A binder for this site faced a mixed chemical problem: a largely helical surface where positively charged arginines lay beside a small hydrophobic patch and a short loop. Covering nonpolar side chains is generally favorable, but covering charged ones strips away their water, a cost that suitable partners must repay. The target was a putative DNA-binding protein from Rhodospirillales, possibly a single domain of it.

Target sequence: MLYTAPEICRRVGERVRTLRLARGLSQSVLAERAGVSFSTYRRLEATGQVSFADIVRTAIALRAEDALLELFPAPEYATLNEALKQTAPGPRRAPRRRKGADECA

Starting binder sequence: SPALKFLKALEEDNENEFKDKMKELGEKLKKAEGESPEAAMKVKMEMMEAKKKFRQEMMIIAKLIKKAKKAEMKAKHQ

The predicted pose of the binder on its target:
């Protein structure tokens, strides 16, 4: 089945609602913890049509942000391996440059 | 018990939200019935989906209540 963007947003909102309930949280408590207005939070659950930042804030409050961090992963190592053969010398320092990995709440 | 009180409030909130949703859909159905059989069927499908989601949600809450009761039974033994 092909999904439209509104359908994907709706499914995300349904999954957020399910996870909130699984964690025993009211909508008001979760919205407060996420730093999202109550009206915006209700719209997230109903349609998923909110800012991406609000989705991320909600995921953090649910401790579900790890899946978002895996979104759009880098291409496979075959391309990197080819580049290393051509250019040489050292490994890249990309992991140290990620602020999210070093920041704790 | 404080944990059970919170979970029962969550259960009641979910029931009230479902009642509100079904009231909204009932009004939508009346409108759709005046428009066409196709419009009415679409709303009836929405109502069926809302009932399915509600049942799934109530199962989740019921499991949490069951776990809380079990944990309280354990905590009472000293």
């Amino acid at each position: 089945m092909l999904y439209t963007a509104p359908e994907i947003c709706r499914r995300v909102g349904e999954r957020v609602r399910t996870l909130r309930l699984a964690r025993g949280l009211s909508q008001s408590v979760l919205a407060e913890r996420a730093g999202v207005s109550f009206s915006t939070y209700r719209r997230l659950e109903a349609t998923g049509q909110v800012s991406f930042a609000d989705i991320v804030r909600t995921a953090i409050a649910l401790r579900a942000e790890d899946a978002l961090l895996e979104l759009f992963p880098a291409p496979e190592y075959a391309t990197l391996n080819e580049a290393l053969k051509q250019t040489a010398p050292g490994p890249r320092r990309a992991p140290r440059r990620r602020k999210g990995a070093d920041e704790c709440a | 018990s404080p944990a059970l009180k919170f979970l029962k409030a969550l259960e009641e909130d979910n029931e009230n939200e479902f009642k509100d949703k079904m009231k909204e859909l009932g009004e939508k159905l009346k409108k759709a019935e005046g428009e066409s059989p196709e419009a009415a069927m679409k709303v009836k499908m929405e109502m069926m989906e809302a009932k399915k989601k509600f049942r799934q949600e109530m199962m989740i809450i019921a499991k949490l209540i069951k776990k809380a009761k079990k944990a309280e039974m354990k905590a009472k033994h000293q």

Every structure here, and every gain, loss or tie, was computed rather than measured. The starting design, a 78-residue minibinder, met the target with two helices and served as the first running best. Each mutant was built on the running best and compared with it.

## Mutant 1: K53P

My read on K53P was a probable large loss in predicted affinity. Binder K53, in helix 2, had only grazed target E14, yet the mutant could not be placed reliably on the target. Proline lacks a backbone amide hydrogen, so it may have disrupted the helix.

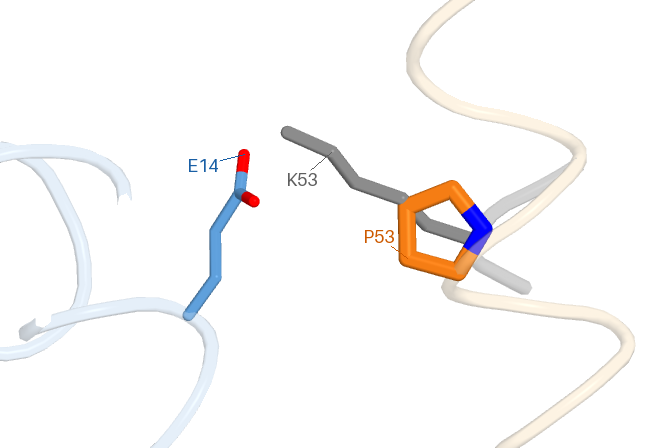
K53P overlaid on the earlier pose near target E14, with the old side chain gray, the new one orange and target residues blue. Throughout, dashed lines are the polar contacts of just the one model drawn; the description keeps to bonds found in a majority of the models.

## Mutant 2: I60M

The predicted binding verdict on I60M was much worse. Binder I60, in helix 2, had rested against target L21 and A22, and methionine left the binding mode uncertain. Though also hydrophobic, it is longer and more flexible, which suggested that shape mattered here.

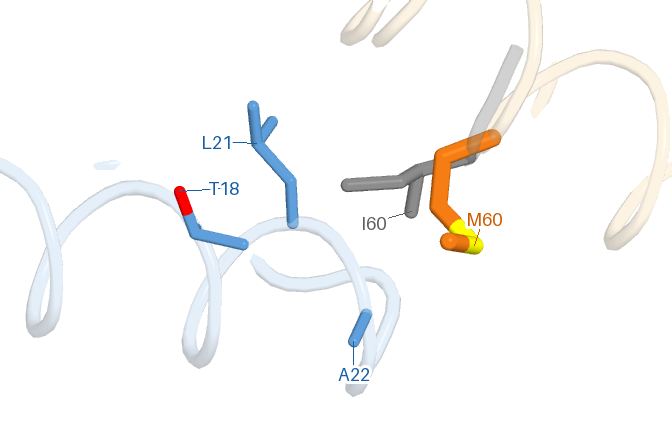
I60M overlaid on the earlier pose, with target T18, L21 and A22.

## Mutant 3: E57F

With E57F in place, predicted binding fell sharply. Binder E57, in helix 2, had lain against target R17 and L21 while forming a salt bridge with R17. No dependable complex emerged with phenylalanine, plausibly because its ring offered bulk but no countercharge.

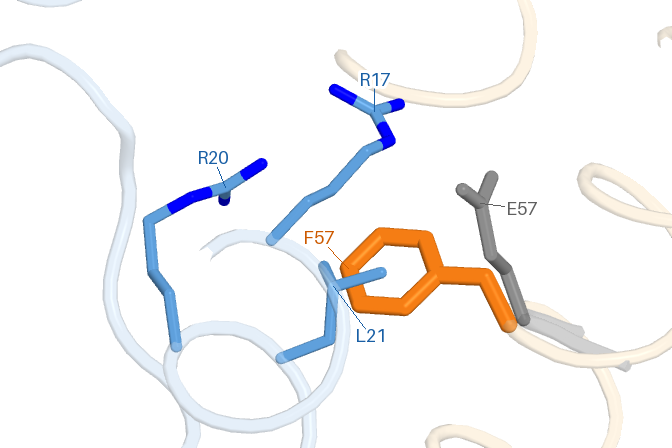
E57F overlaid on the earlier pose, with target R17, R20 and L21.

## Mutant 4: N14T/E57R

Under N14T/E57R, modelled binding was far worse. Binder N14, in helix 1, had hydrogen-bonded to target R17, the same arginine that paired with E57. The new contacts could not be trusted, and this mutant alone could not apportion blame between the mutations.

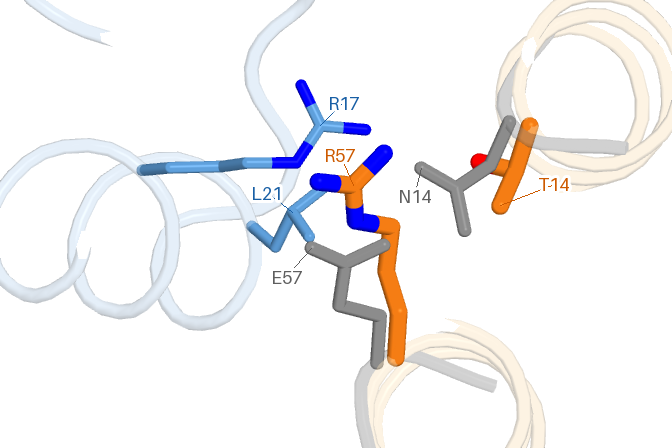
N14T/E57R overlaid on the earlier pose, with target R17 and L21.

## Mutant 5: E17A/K53E

Predicted affinity following E17A/K53E decreased greatly, and no convincing pose remained. Binder E17, in helix 1, had formed salt bridges with target R17 and R42, which alanine cannot do. K53E also put an acid near target E14, so either mutation could have contributed.

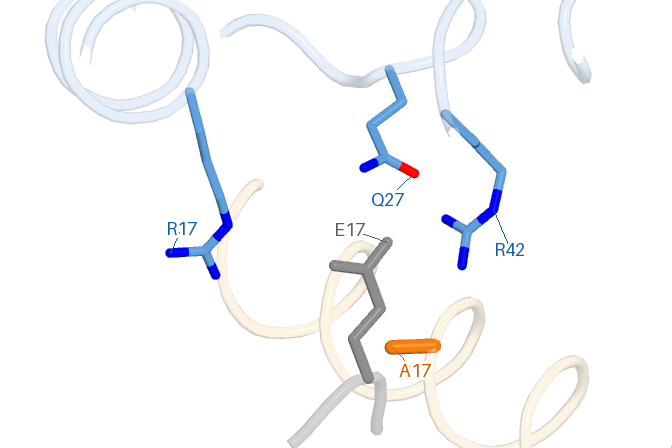
E17A with target R17, Q27 and R42.

## Mutant 6: I60Y

I read I60Y as a steep loss in predicted affinity. Isoleucine's fit against target L21 and A22 gave way to an unresolved interface. Tyrosine's large ring was perhaps too much for a spot suited to a compact side chain.

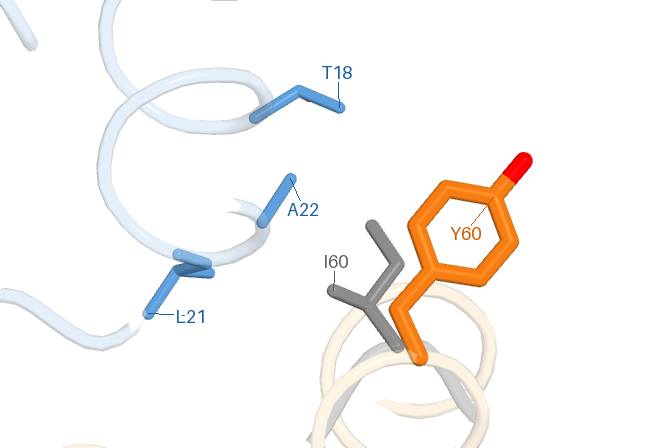
I60Y overlaid on the earlier pose, with target T18, L21 and A22.

## Mutant 7: K53L/I60T

For K53L/I60T, the computed verdict was much weaker binding, again without a reliable pose. Threonine kept isoleucine's branching but brought a smaller, polar side chain to target L21 and A22. That was a plausible cause, although losing the binder's lysine near target E14 could not be excluded.

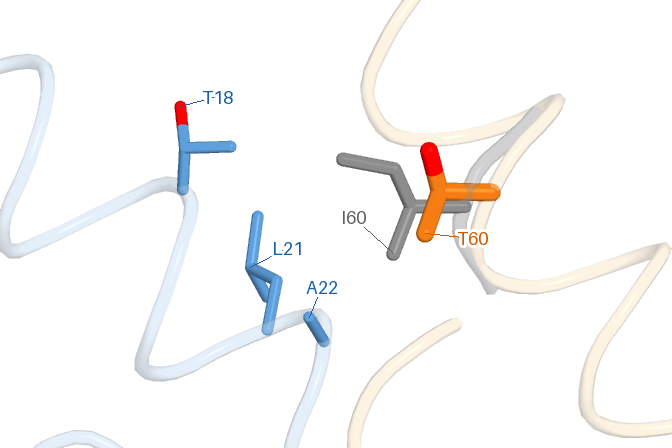
I60T overlaid on the earlier pose, with target T18, L21 and A22.

## Mutant 8: E57R

With E57R alone, predicted binding dropped steeply. The glutamate that had paired with target R17 became a like charge, presumably repelling it, and the binder's placement became uncertain. This mutation was enough to account for mutant 4, leaving the effect of N14T unknown.

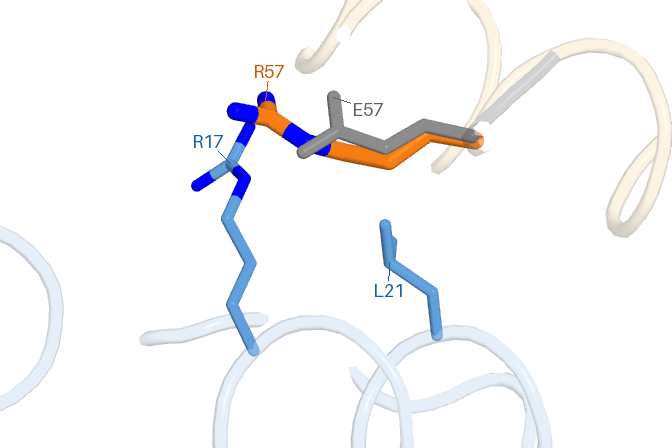
E57R overlaid on the earlier pose, with target R17 and L21.

## Mutant 9: L10P/E17D

Under L10P/E17D, predicted binding was better, and this became the running best. In binder helix 1, L10 had touched target L21 and G24, whereas P10 lay against loop residues L25 and S26. D17 kept the salt bridges to target R17 and R42, pressed against R17 and added a hydrogen bond to Q27, despite sitting near the like-charged target E45.

Binder D13 also settled against target Q27 and hydrogen-bonded to its backbone. Helix 1 seemed to have reseated, but neither mutation could be credited alone.

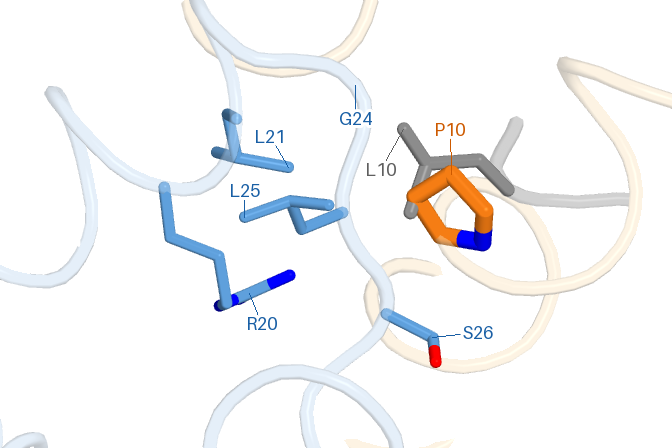
L10P with target R20, L21, G24, L25 and S26.

## Mutant 10: N14M

Following N14M, computed affinity decreased heavily relative to the new running best. Binder N14 had hydrogen-bonded to target R17, while methionine gave no trustworthy arrangement. Either the missing bond or the longer side chain might have been responsible.

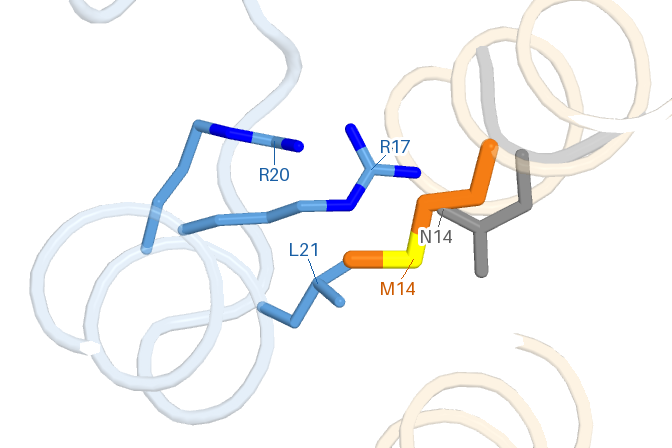
N14M overlaid on the earlier pose, with target R17, R20 and L21.

## Mutant 11: F6E

My read on F6E was a probable gain in predicted affinity, and it was carried forward. Binder position 6, in helix 1, only brushed target G24 both before and after, so the contacts did not explain the gain. An acid may simply have suited the arginine-rich surroundings.

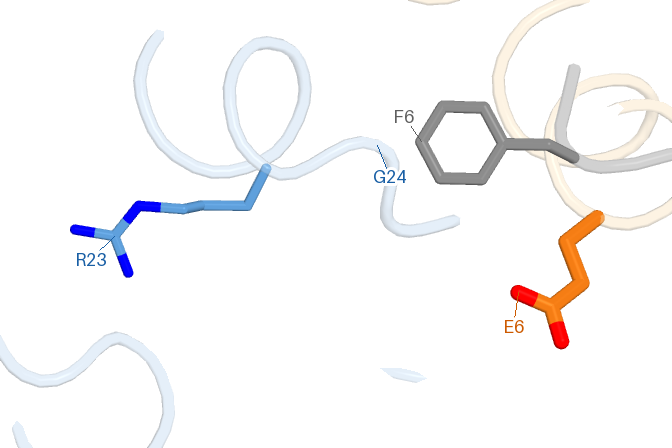
F6E with target R23 and G24.

## Mutant 12: N14V

The verdict on N14V was improved predicted binding, making it the running best. The binder traded asparagine's hydrogen bond to target R17 for valine's hydrophobic contact with L21. Binder D13 gained a salt bridge to target R20, while binder D17 and I61 eased away from target R17 and L21, respectively.

The hydrogen bond was evidently dispensable, so methionine's earlier problem was more likely its length or shape.

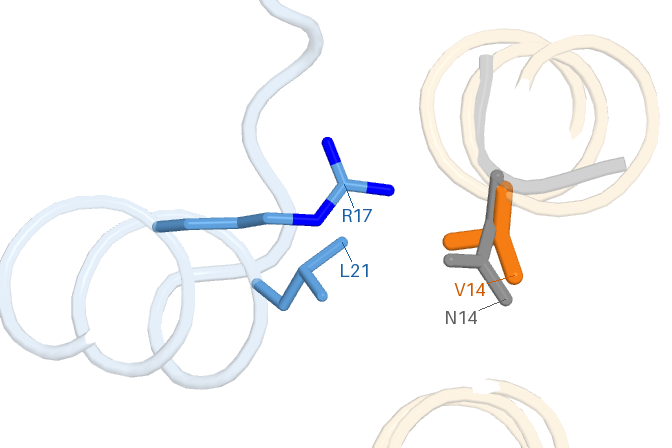
N14V with target R17 and L21.

## Mutant 13: P10L

With P10L in place, predicted binding fell. Binder P10 had by now nestled against target G24, L25 and S26, whereas leucine touched L21, G24 and L25. Binder D13 lost its salt bridge to target R20 and its contacts with Q27, and a new salt bridge from binder K53 to target E14 did not compensate. Since D17 was retained, this reversal isolated proline's value, which probably lay in positioning D13.

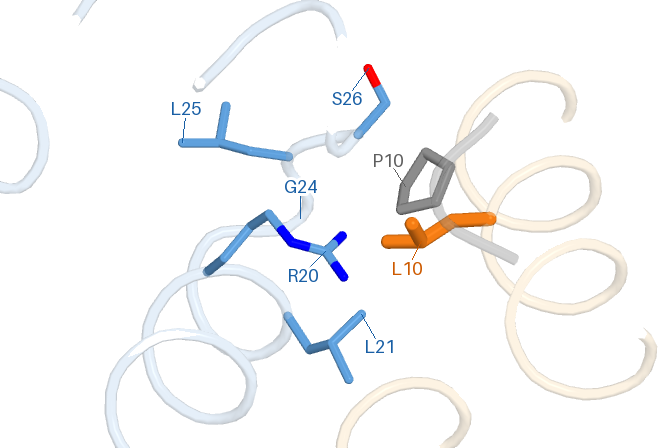
P10L with target R20, L21, G24, L25 and S26.

## Mutant 14: P10L/E11A

Under P10L/E11A, modelled binding was worse. Leucine reached only target L21 and G24, and binder D13 again lost its hold on target R20 and Q27. Position 11, in binder helix 1, made no lasting contact as either residue, so the decline most likely came from removing proline.

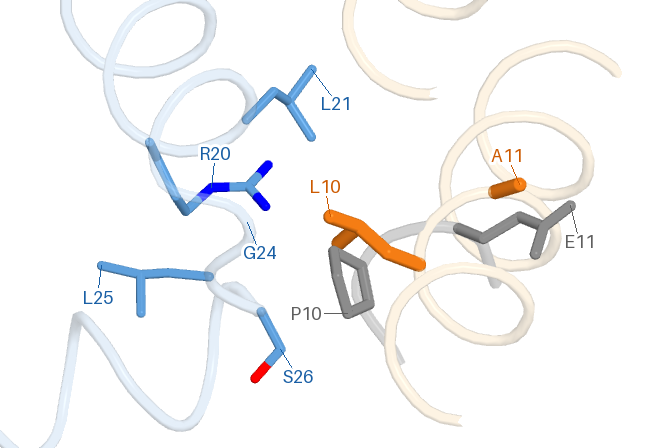
P10L/E11A with target R20, L21, G24, L25 and S26.

## Mutant 15: E57D

Predicted affinity following E57D decreased. Aspartate kept the salt bridge to target R17 and the contact with L21, but no longer lay snugly against R17. Although binder K53 ceased to crowd that like-charged arginine, the net loss suggested that glutamate's extra methylene mattered.

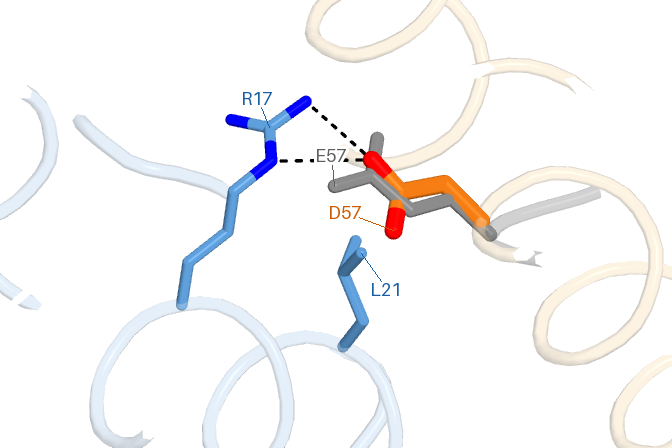
E57D with target R17 and L21.

## Mutant 16: E57A

I read E57A as a large loss in predicted affinity. Alanine scarcely reached target R17 and L21, and the salt bridges to R17 from both binder positions 57 and 17 disappeared. Binder K53 left R17 and paired with target E14, without rescuing the design. Alongside the milder E57D, this implied that both charge and reach counted.

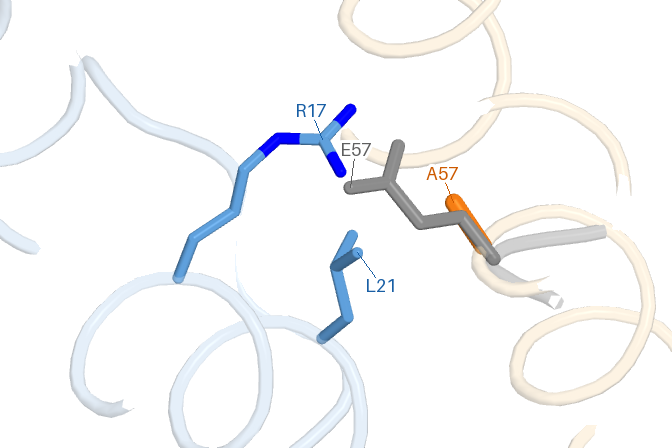
E57A with target R17 and L21.

## Mutant 17: I61V

The verdict on I61V was steady predicted binding, and the running best stayed unchanged. Binder position 61, in helix 2, only skimmed target L21 with either side chain, so trimming a methyl group apparently cost little.

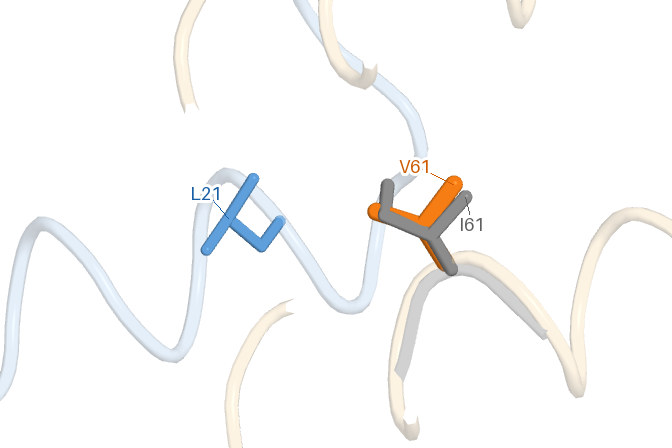
I61V with target L21.

## What the predictions favored

The best design overall was mutant 12, carrying F6E/L10P/N14V/E17D. Its predicted binding was far better than that of the start, and its interface was modelled with confidence.

Final binder sequence: SPALKELKAPEEDVENDFKDKMKELGEKLKKAEGESPEAAMKVKMEMMEAKKKFRQEMMIIAKLIKKAKKAEMKAKHQ

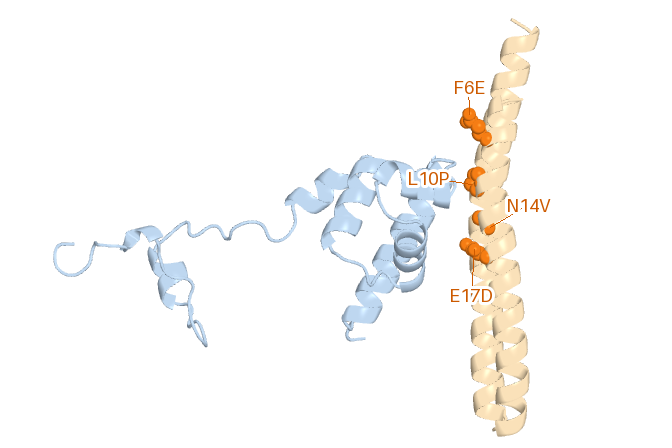
The final complex, with the target pale blue, the binder pale orange and side chains that differ from the start as orange spheres.

The predictions favored acids for the target's arginines. Binder position 57 needed glutamate's charge and length beside target R17, while binder D17 bridged target R17 and R42, and D13 engaged R20 and Q27. Aspartate's advantage over glutamate at position 17 was never isolated, and D13 was never varied.

They also favored compact nonpolar side chains, with binder V14 against target L21, I60 against L21 and A22, and P10 against the loop from G24 to S26. At the binder's margins, glutamate was preferred to phenylalanine at position 6, and position 61 accepted isoleucine or valine.

The changes to avoid in the binder, on these predictions, were shortening, neutralizing or reversing the acid at 57, placing methionine at 14, placing methionine or tyrosine at 60, restoring leucine at 10, and putting proline into helix 2 at 53.